# Mutations in a nanobody against a DUF1905 protein

The target was a DUF1905 domain-containing protein from Paucilactobacillus nenjiangensis.

Target sequence: MESKHFTYDTKIQQSEIGKGGAFVIFPFNIKAMFDKGRVKVNAKFDGVSYSGSVVNMGLKDNDGNVCYILGITKAIRKEIQKEIGDNVNVEVDVIP

Starting nanobody, numbered sequentially rather than by an antibody scheme: QVQLVESGGGLVQPGGSLRLSCAASGFTFSKYNMGWFRQDPGKEREFVAALIVRGDTKAYADSVKGRFTISRDNAKNTLYLQMNNPKPEDTAVYYCARGKRSLYIYSESEIAYWGQGTQVTVSS

Here is the predicted structure of the unmutated complex.
Amino acid sequence: MESKHFTYDTKIQQSEIGKGGAFVIFPFNIKAMFDKGRVKVNAKFDGVSYSGSVVNMGLKDNDGNVCYILGITKAIRKEIQKEIGDNVNVEVDVIP
Amino acid sequence: QVQLVESGGGLVQPGGSLRLSCAASGFTFSKYNMGWFRQDPGKEREFVAALIVRGDTKAYADSVKGRFTISRDNAKNTLYLQMNNPKPEDTAVYYCARGKRSLYIYSESEIAYWGQGTQVTVSS
Repeated sequence: MESKHFTYDTKIQQSEIGKGGAFVIFPFNIKAMFDKGRVKVNAKFDGVSYSGSVVNMGLKDNDGNVCYILGITKAIRKEIQKEIGDNVNVEVDVIP
Repeated sequence: QVQLVESGGGLVQPGGSLRLSCAASGFTFSKYNMGWFRQDPGKEREFVAALIVRGDTKAYADSVKGRFTISRDNAKNTLYLQMNNPKPEDTAVYYCARGKRSLYIYSESEIAYWGQGTQVTVSS
């Protein structure tokens, strides 16, 4: 049950903190899979490459489970011509 | 009482298409994570696809990405799995599943309710 490559479609969401940052959720449990609270990743947003980290920033589901996130920069949003609220295809490869 | 009833299974040729349906009742359909699992005889059920409420998120097992599409119609309380370009390896009993209210819906332990299953056979 080990996977290092993930693909999904999700909405771009607005960060409640800072000056209009944006994120997507990462709907997989990295603590359970990798025994880590964050992982470095190579991602693609609608095929556009991005290197960053999947992190715990305090977002939780209704059962108290951590909802991990991955940031999506303004530059990337401009390149894919998408805004907060739009769906984006996300591909993630976890870096060991 | 929660009920999940699958339909649309059957025989399909490789490269064809088939659409599975799951009629749901007994809960507020739009509020729960739902998914599709499948099972070969003698094996555990494996994750196929999930529709997660948060972020309107759709996730897929690597083995089906690009070929299968999960969707739902909230007006009809129906979950769908569109199976395009099926392969013999996709032969299995397919189960509709409703998750607990948690974000994760990728293993049997995260599932609250199961349908009865519908057989899909991809001719070799």

Every structure and effect described here came from computational modelling of the interface, not from measurement.

## Gly55 to aspartate, Tyr104 to valine

Aspartate in place of Gly55 in CDR2, with valine in place of Tyr104 in CDR3, was predicted to weaken binding greatly. The glycine backbone had hydrogen-bonded to target Thr10 and Lys11. The tyrosine had rested against target Pro27, Phe28 and Asn29 and bonded to the backbone of Val66. The mutant could not be placed reliably, and the two effects could not be separated.

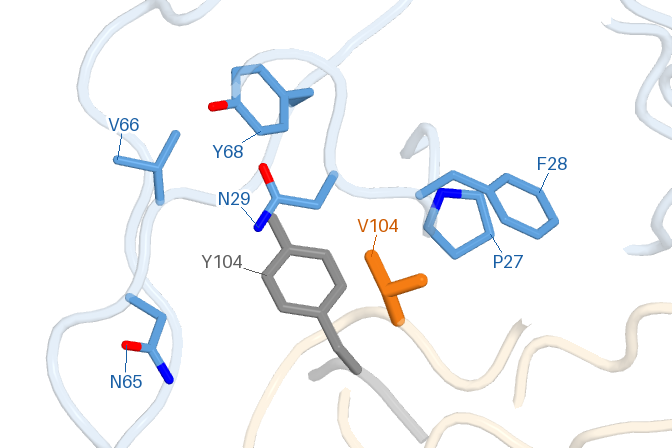
Valine in place of Tyr104, with the old side chain gray, the new one orange, and target residues including Pro27, Phe28 and Val66 blue. These views use one predicted model apiece and draw its polar contacts as dashes; some don't hold up in repeat predictions, and the text doesn't count them.

## Ala59 to arginine, Tyr104 to histidine

Predicted binding weakened with arginine in place of Ala59 and histidine in place of Tyr104. In CDR2, the arginine lay against target Phe28, which alanine had only grazed. Histidine kept a ring beside target Phe28 and Asn29, but hydrogen-bonded to the backbone of Pro27 instead of Val66, perhaps because of its shorter reach.

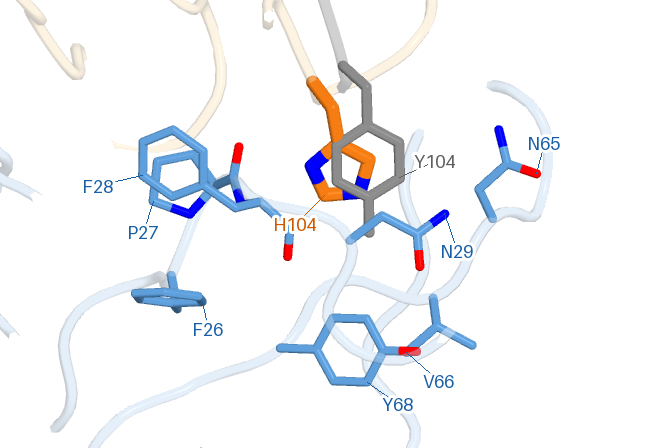
Histidine in place of Tyr104, beside target Pro27, Phe28, Asn29 and Val66.

## Asp56 to histidine

Histidine in place of Asp56 in CDR2 left predicted binding essentially unchanged and was not kept. It still touched target Lys11, but the salt bridge disappeared, as did the contact between binder Thr57 and target Pro27. The charge pair therefore seemed dispensable.

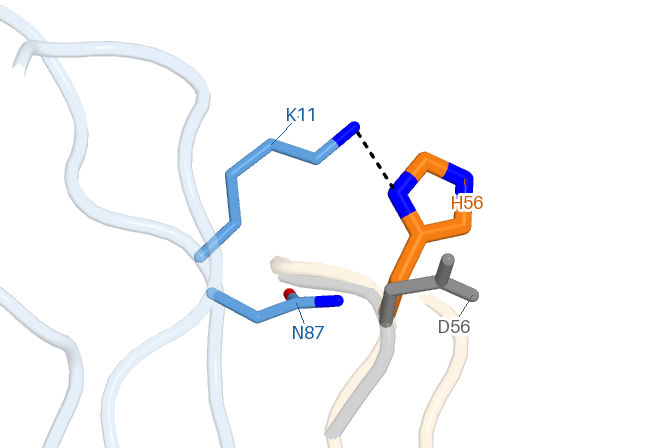
Histidine in place of Asp56, with target Lys11 and Asn87.

## Ile52 to phenylalanine, Tyr104 to leucine

Phenylalanine in place of Ile52 in CDR2 and leucine in place of Tyr104 were together predicted to weaken binding sharply. Either residue at position 52 touched target Pro27. Leucine preserved the contacts with target Phe28 and Asn29, but lost Pro27 and had no hydroxyl to offer Val66. Hydrophobic bulk alone may have been insufficient at 104, although the phenylalanine could also have contributed.

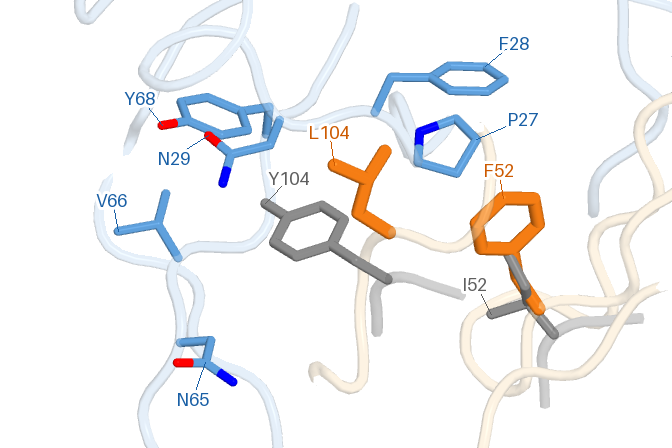
Leucine in place of Tyr104 and phenylalanine in place of Ile52, near target Pro27, Phe28 and Asn29.

## Leu103 to threonine

Threonine in place of Leu103 in CDR3 was predicted to strengthen binding. Leucine had leaned on target Cys67 while its backbone bonded to target Asp61. Threonine gave up the cysteine contact, kept the backbone bond, and added both packing and another hydrogen bond to Asp61. A small hydroxyl-bearing side chain probably suited this acidic neighbour better. This mutant became the parent sequence.

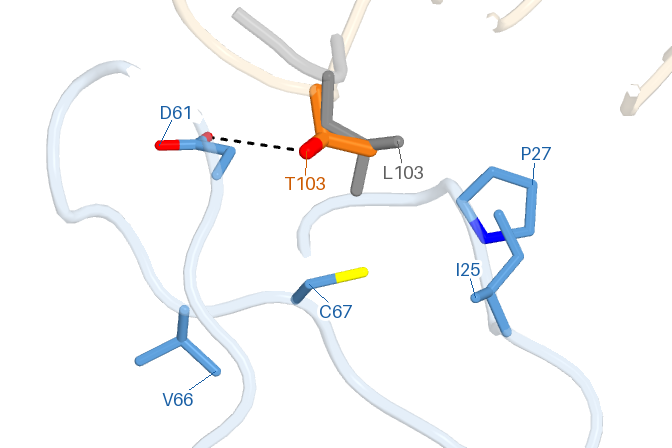
Threonine in place of Leu103, with target Pro27, Asp61 and Cys67.

## Tyr104 to serine

With serine in place of Tyr104, binding was predicted to weaken greatly. In the parent sequence, tyrosine touched target Pro27, Phe28, Asn29 and Tyr68 and bonded to Val66. Serine made no lasting contact, and binder Thr103 lost its backbone bond to target Asp61. This single mutation suggested that a hydroxyl was of little use without the ring that positioned it and supplied the packing.

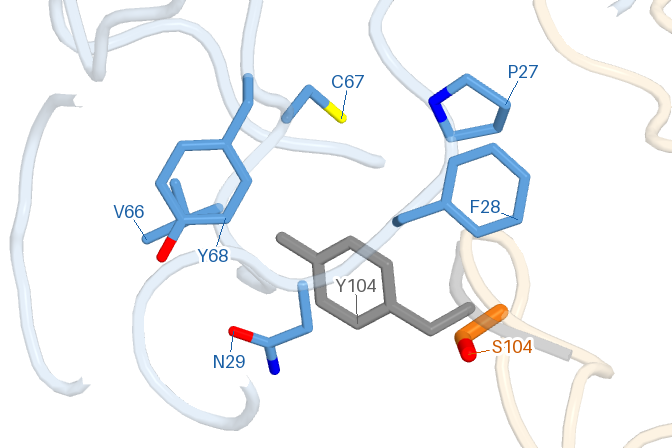
Serine in place of Tyr104, beside target Pro27, Phe28, Asn29, Val66 and Tyr68.

## Ser102 to histidine, Thr103 to isoleucine

Combining histidine in place of Ser102 with isoleucine in place of Thr103 weakened predicted binding. The serine backbone had bonded to target Asp63, whereas histidine only brushed that loop. Isoleucine reached target Cys67 and kept the backbone bond to Asp61, but lacked threonine's additional hydrogen bond. This fitted a preference for a hydroxyl at 103, without isolating it.

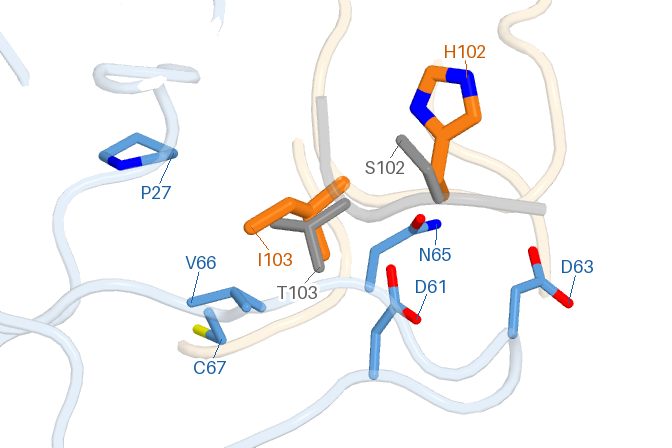
Isoleucine in place of Thr103 and histidine in place of Ser102, near target Asp61, Asp63 and Cys67.

## Gly55 to leucine, Tyr104 to proline

Leucine in place of Gly55, paired with proline in place of Tyr104, was predicted to weaken binding severely. No dependable arrangement of the complex emerged. Proline removed the ring that had lain along target Pro27 to Asn29, and leucine may have disturbed the backbone bonds to target Thr10 and Lys11.

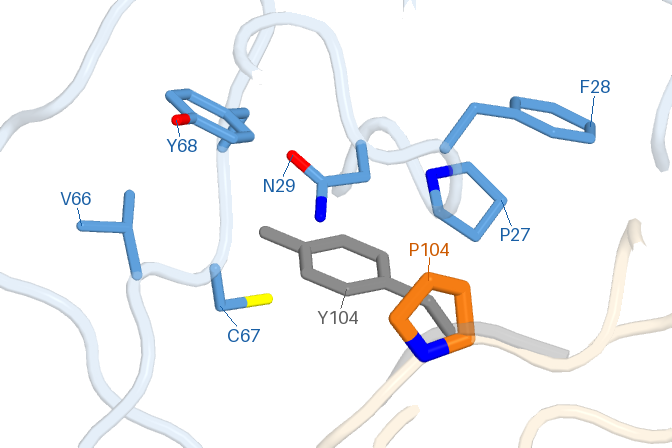
Proline in place of Tyr104, overlaid on the parent sequence's pose, with target Pro27, Phe28, Asn29 and Tyr68.

## Gly55 to glutamate

On its own, glutamate in place of Gly55 greatly weakened predicted binding. The new side chain touched target Gln13, but both backbone hydrogen bonds, to target Thr10 and Lys11, were lost. Glycine can approach closely and adopt backbone angles that are costly for other residues, and either property may have mattered beside this strand.

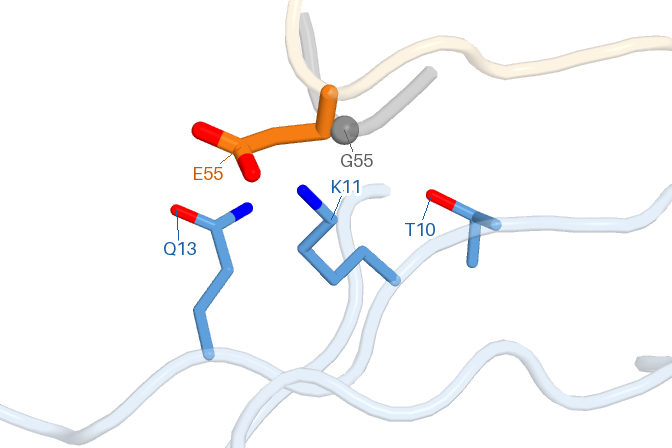
Glutamate in place of Gly55, with target Thr10, Lys11 and Gln13.

## Arg54 to threonine, Ser107 to leucine, Ile111 to valine

Binding was predicted to strengthen with threonine in place of Arg54, leucine in place of Ser107 and valine in place of Ile111. In CDR2, threonine retained arginine's contact with target Ile25 but gave up Leu59 and Lys60. In CDR3, leucine met target Met33, a hydrophobic partner that serine had not engaged, while position 111 made no stable contact before or after.

Elsewhere, binder Ala59, Ser102 and Thr103 gained packing against target Phe28, Asp63 and Pro27, respectively, and binder Thr57 lost target Ile25. The leucine was a plausible contributor, but no mutation was tested alone. All three entered the parent sequence.

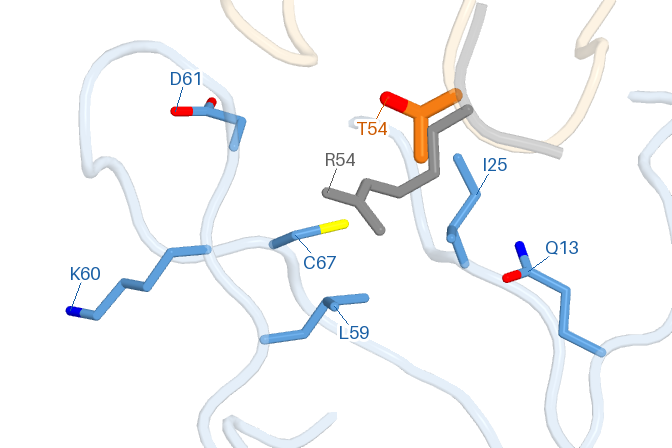
Threonine in place of Arg54, beside target Ile25, Leu59 and Lys60.

## Ser102 to valine, Glu110 to leucine

Valine in place of Ser102 and leucine in place of Glu110, both in CDR3, were predicted to weaken binding substantially. Valine exchanged packing against target Asp63 for a backbone bond to target Asn65. Leucine found no partner where glutamate had skimmed target Asn29. Farther away, binder Tyr60 and Asp62 lost their contacts with target Thr7 and His5, hinting that the nanobody had shifted.

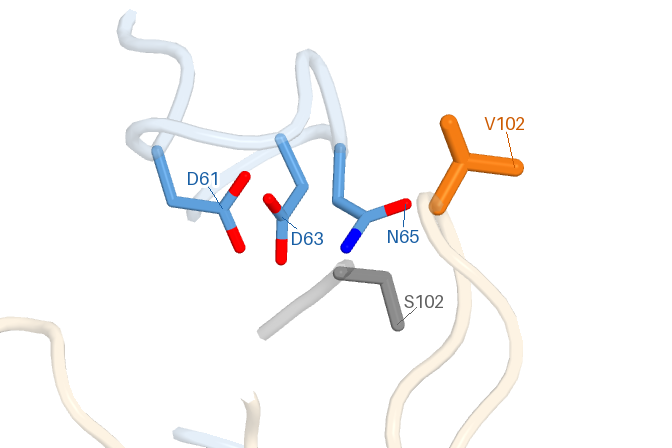
Valine in place of Ser102, with target Asp61, Asp63 and Asn65.

## Tyr106 to phenylalanine

Predicted binding became far weaker with phenylalanine in place of Tyr106 in CDR3. Tyrosine had nestled against target Phe6, Phe28 and Met33, yet phenylalanine held no consistent contact. Binder Ile105 gained a backbone bond to target Pro27, while binder Ile52, Ala59 and Tyr60 lost contacts. Removing one hydroxyl apparently rearranged the interface, though the parent sequence's contacts did not explain why.

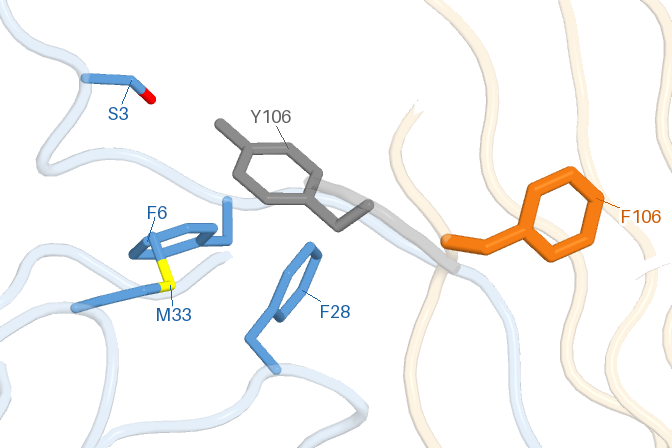
Phenylalanine in place of Tyr106, near target Phe6, Phe28 and Met33.

## Gly55 to valine, Thr103 to leucine, Leu107 to lysine

This mutant carried valine in place of Gly55, leucine in place of Thr103 and lysine in place of Leu107, a combination predicted to weaken binding greatly. Its position on the target was too uncertain to interpret. Losing the glycine, removing the hydroxyl near target Asp61 and putting a charge beside target Met33 were all possible causes.

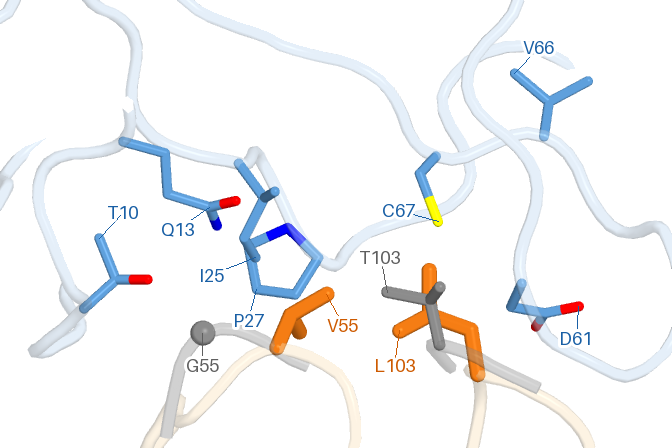
Leucine in place of Thr103 and valine in place of Gly55, with target Thr10, Pro27 and Asp61.

## Ser102 to arginine, Tyr104 to arginine

Arginine in place of both Ser102 and Tyr104 was predicted to weaken binding sharply. Arg102 made only glancing contact around target Asp61 and Asp63, despite its complementary charge. Arg104 preserved most of tyrosine's contacts, including the bond to target Val66, but lost target Tyr68. Binder Thr103 also lost target Pro27. Keeping the Val66 bond was evidently not enough in this mutant.

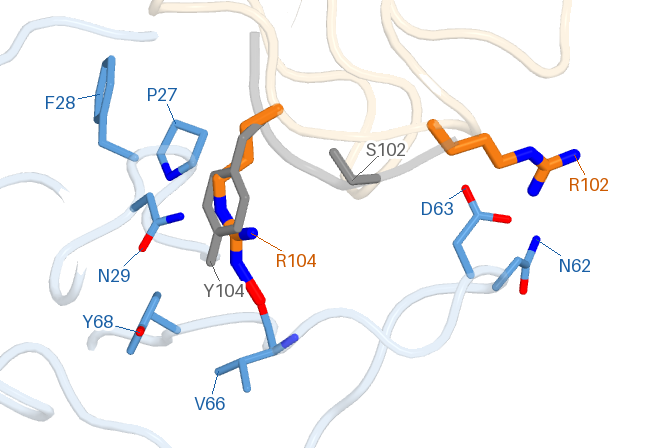
Arginine in place of Tyr104 and Ser102, near target Pro27, Phe28, Asp63, Val66 and Tyr68.

## Thr54 to isoleucine, Gly55 to tyrosine, Leu107 to valine

With isoleucine in place of Thr54, tyrosine in place of Gly55 and valine in place of Leu107, modelled binding weakened greatly. Isoleucine still touched target Ile25. Tyrosine kept both of glycine's backbone bonds and added packing against target Gln13, Ile25 and Leu59. However, the shorter valine no longer reached target Met33, and binder Thr57, Ala59 and Asp62 each lost a contact. The extra packing may have come at the expense of the wider fit.

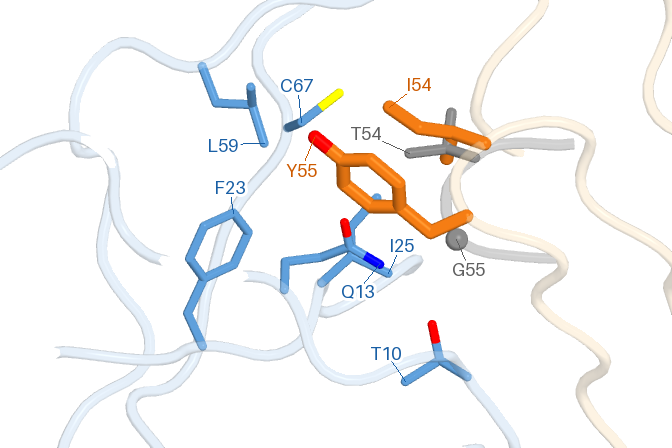
Tyrosine in place of Gly55 and isoleucine in place of Thr54, beside target Thr10, Gln13, Ile25 and Leu59.

## Lys58 to threonine, Arg101 to serine

Threonine in place of Lys58 in CDR2 and serine in place of Arg101 in CDR3 were together predicted to strengthen binding. Position 58 kept its backbone bond to target Asp9. Serine touched target Asp63, whereas arginine had touched target Asn62. Binder Ser102 traded packing for a hydrogen bond to target Asp63, and both it and Thr103 settled against target Asp61.

Small polar residues may have fitted this acidic loop more closely, although the two mutations were not separated. Both were carried forward, even though binder Lys65 lost a salt bridge to target Glu91 and binder Ala59 lost target Phe28.

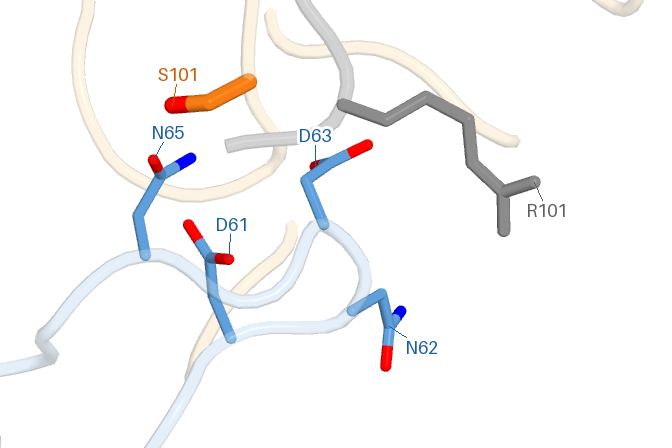
Serine in place of Arg101, with target Asp61, Asn62, Asp63 and Asn65.

## Thr58 to arginine, Tyr104 and Tyr106 to tryptophan

Much weaker binding was predicted for arginine in place of Thr58 with tryptophan in place of both Tyr104 and Tyr106. The backbone bond from position 58 to target Asp9 survived. Trp104 stayed against target Pro27, Phe28 and Asn29 but lost Tyr68 and the Val66 bond. Trp106 kept target Phe28 and Met33 but lost Lys4 and Phe6. The larger rings seemed to match these surfaces less well.

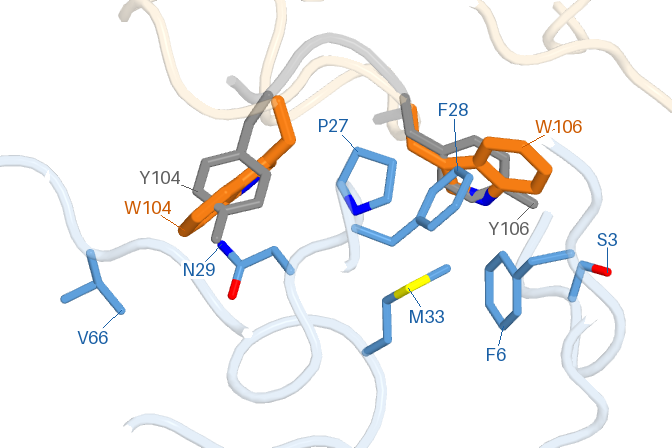
Tryptophan in place of Tyr104 and Tyr106, near target Phe6, Pro27, Phe28, Met33 and Val66.

## The final sequence

The best design carried threonine in place of Arg54, Lys58 and Leu103, serine in place of Arg101, leucine in place of Ser107 and valine in place of Ile111. It was predicted to bind far more strongly than the starting nanobody, with a confidently modelled interface.

Final sequence: QVQLVESGGGLVQPGGSLRLSCAASGFTFSKYNMGWFRQDPGKEREFVAALIVTGDTTAYADSVKGRFTISRDNAKNTLYLQMNNPKPEDTAVYYCARGKSSTYIYLESEVAYWGQGTQVTVSS

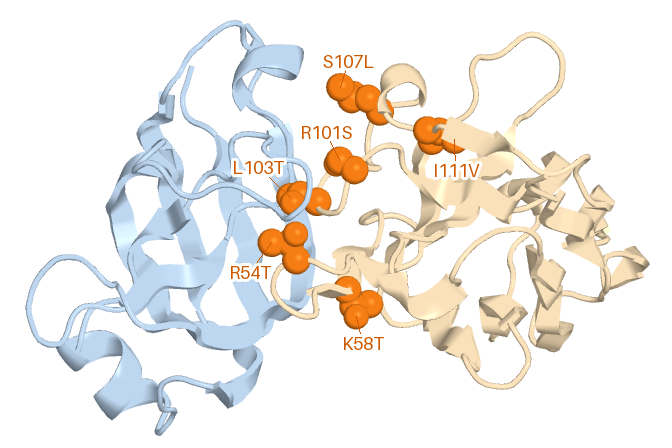
The final complex, with the target pale blue, the binder pale orange and the side chains that differ from the start as orange spheres.

## What this target wanted from a binder

The predictions favored tyrosine at binder positions 104 and 106, around target Phe28. Tyr104 linked target Pro27 through Asn29 with Val66 and Tyr68, while Tyr106 extended to target Phe6 and Met33. Serine at 104 and even phenylalanine at 106 were each very costly alone, and no combination that replaced Tyr104 matched its parent sequence. Leucine at 107 added contact with target Met33, though its benefit was never isolated.

Along target Thr7 to Lys11, the models favored backbone hydrogen bonds from binder Gly55, Thr58 and Tyr60, supported by Thr57 against target Tyr8 and Thr10. Nearby, binder Ile52 and Thr54 covered target Pro27 and Ile25. Position 55 was best left as glycine, whereas the salt bridge from Asp56 appeared optional.

Facing target Asp61 and Asp63, the predictions favored small hydroxyl-bearing residues at binder positions 101 to 103, with the clearest evidence for Thr103. Bulky or hydrophobic side chains there appeared best avoided, and even arginine brought no evident advantage against this acidic loop.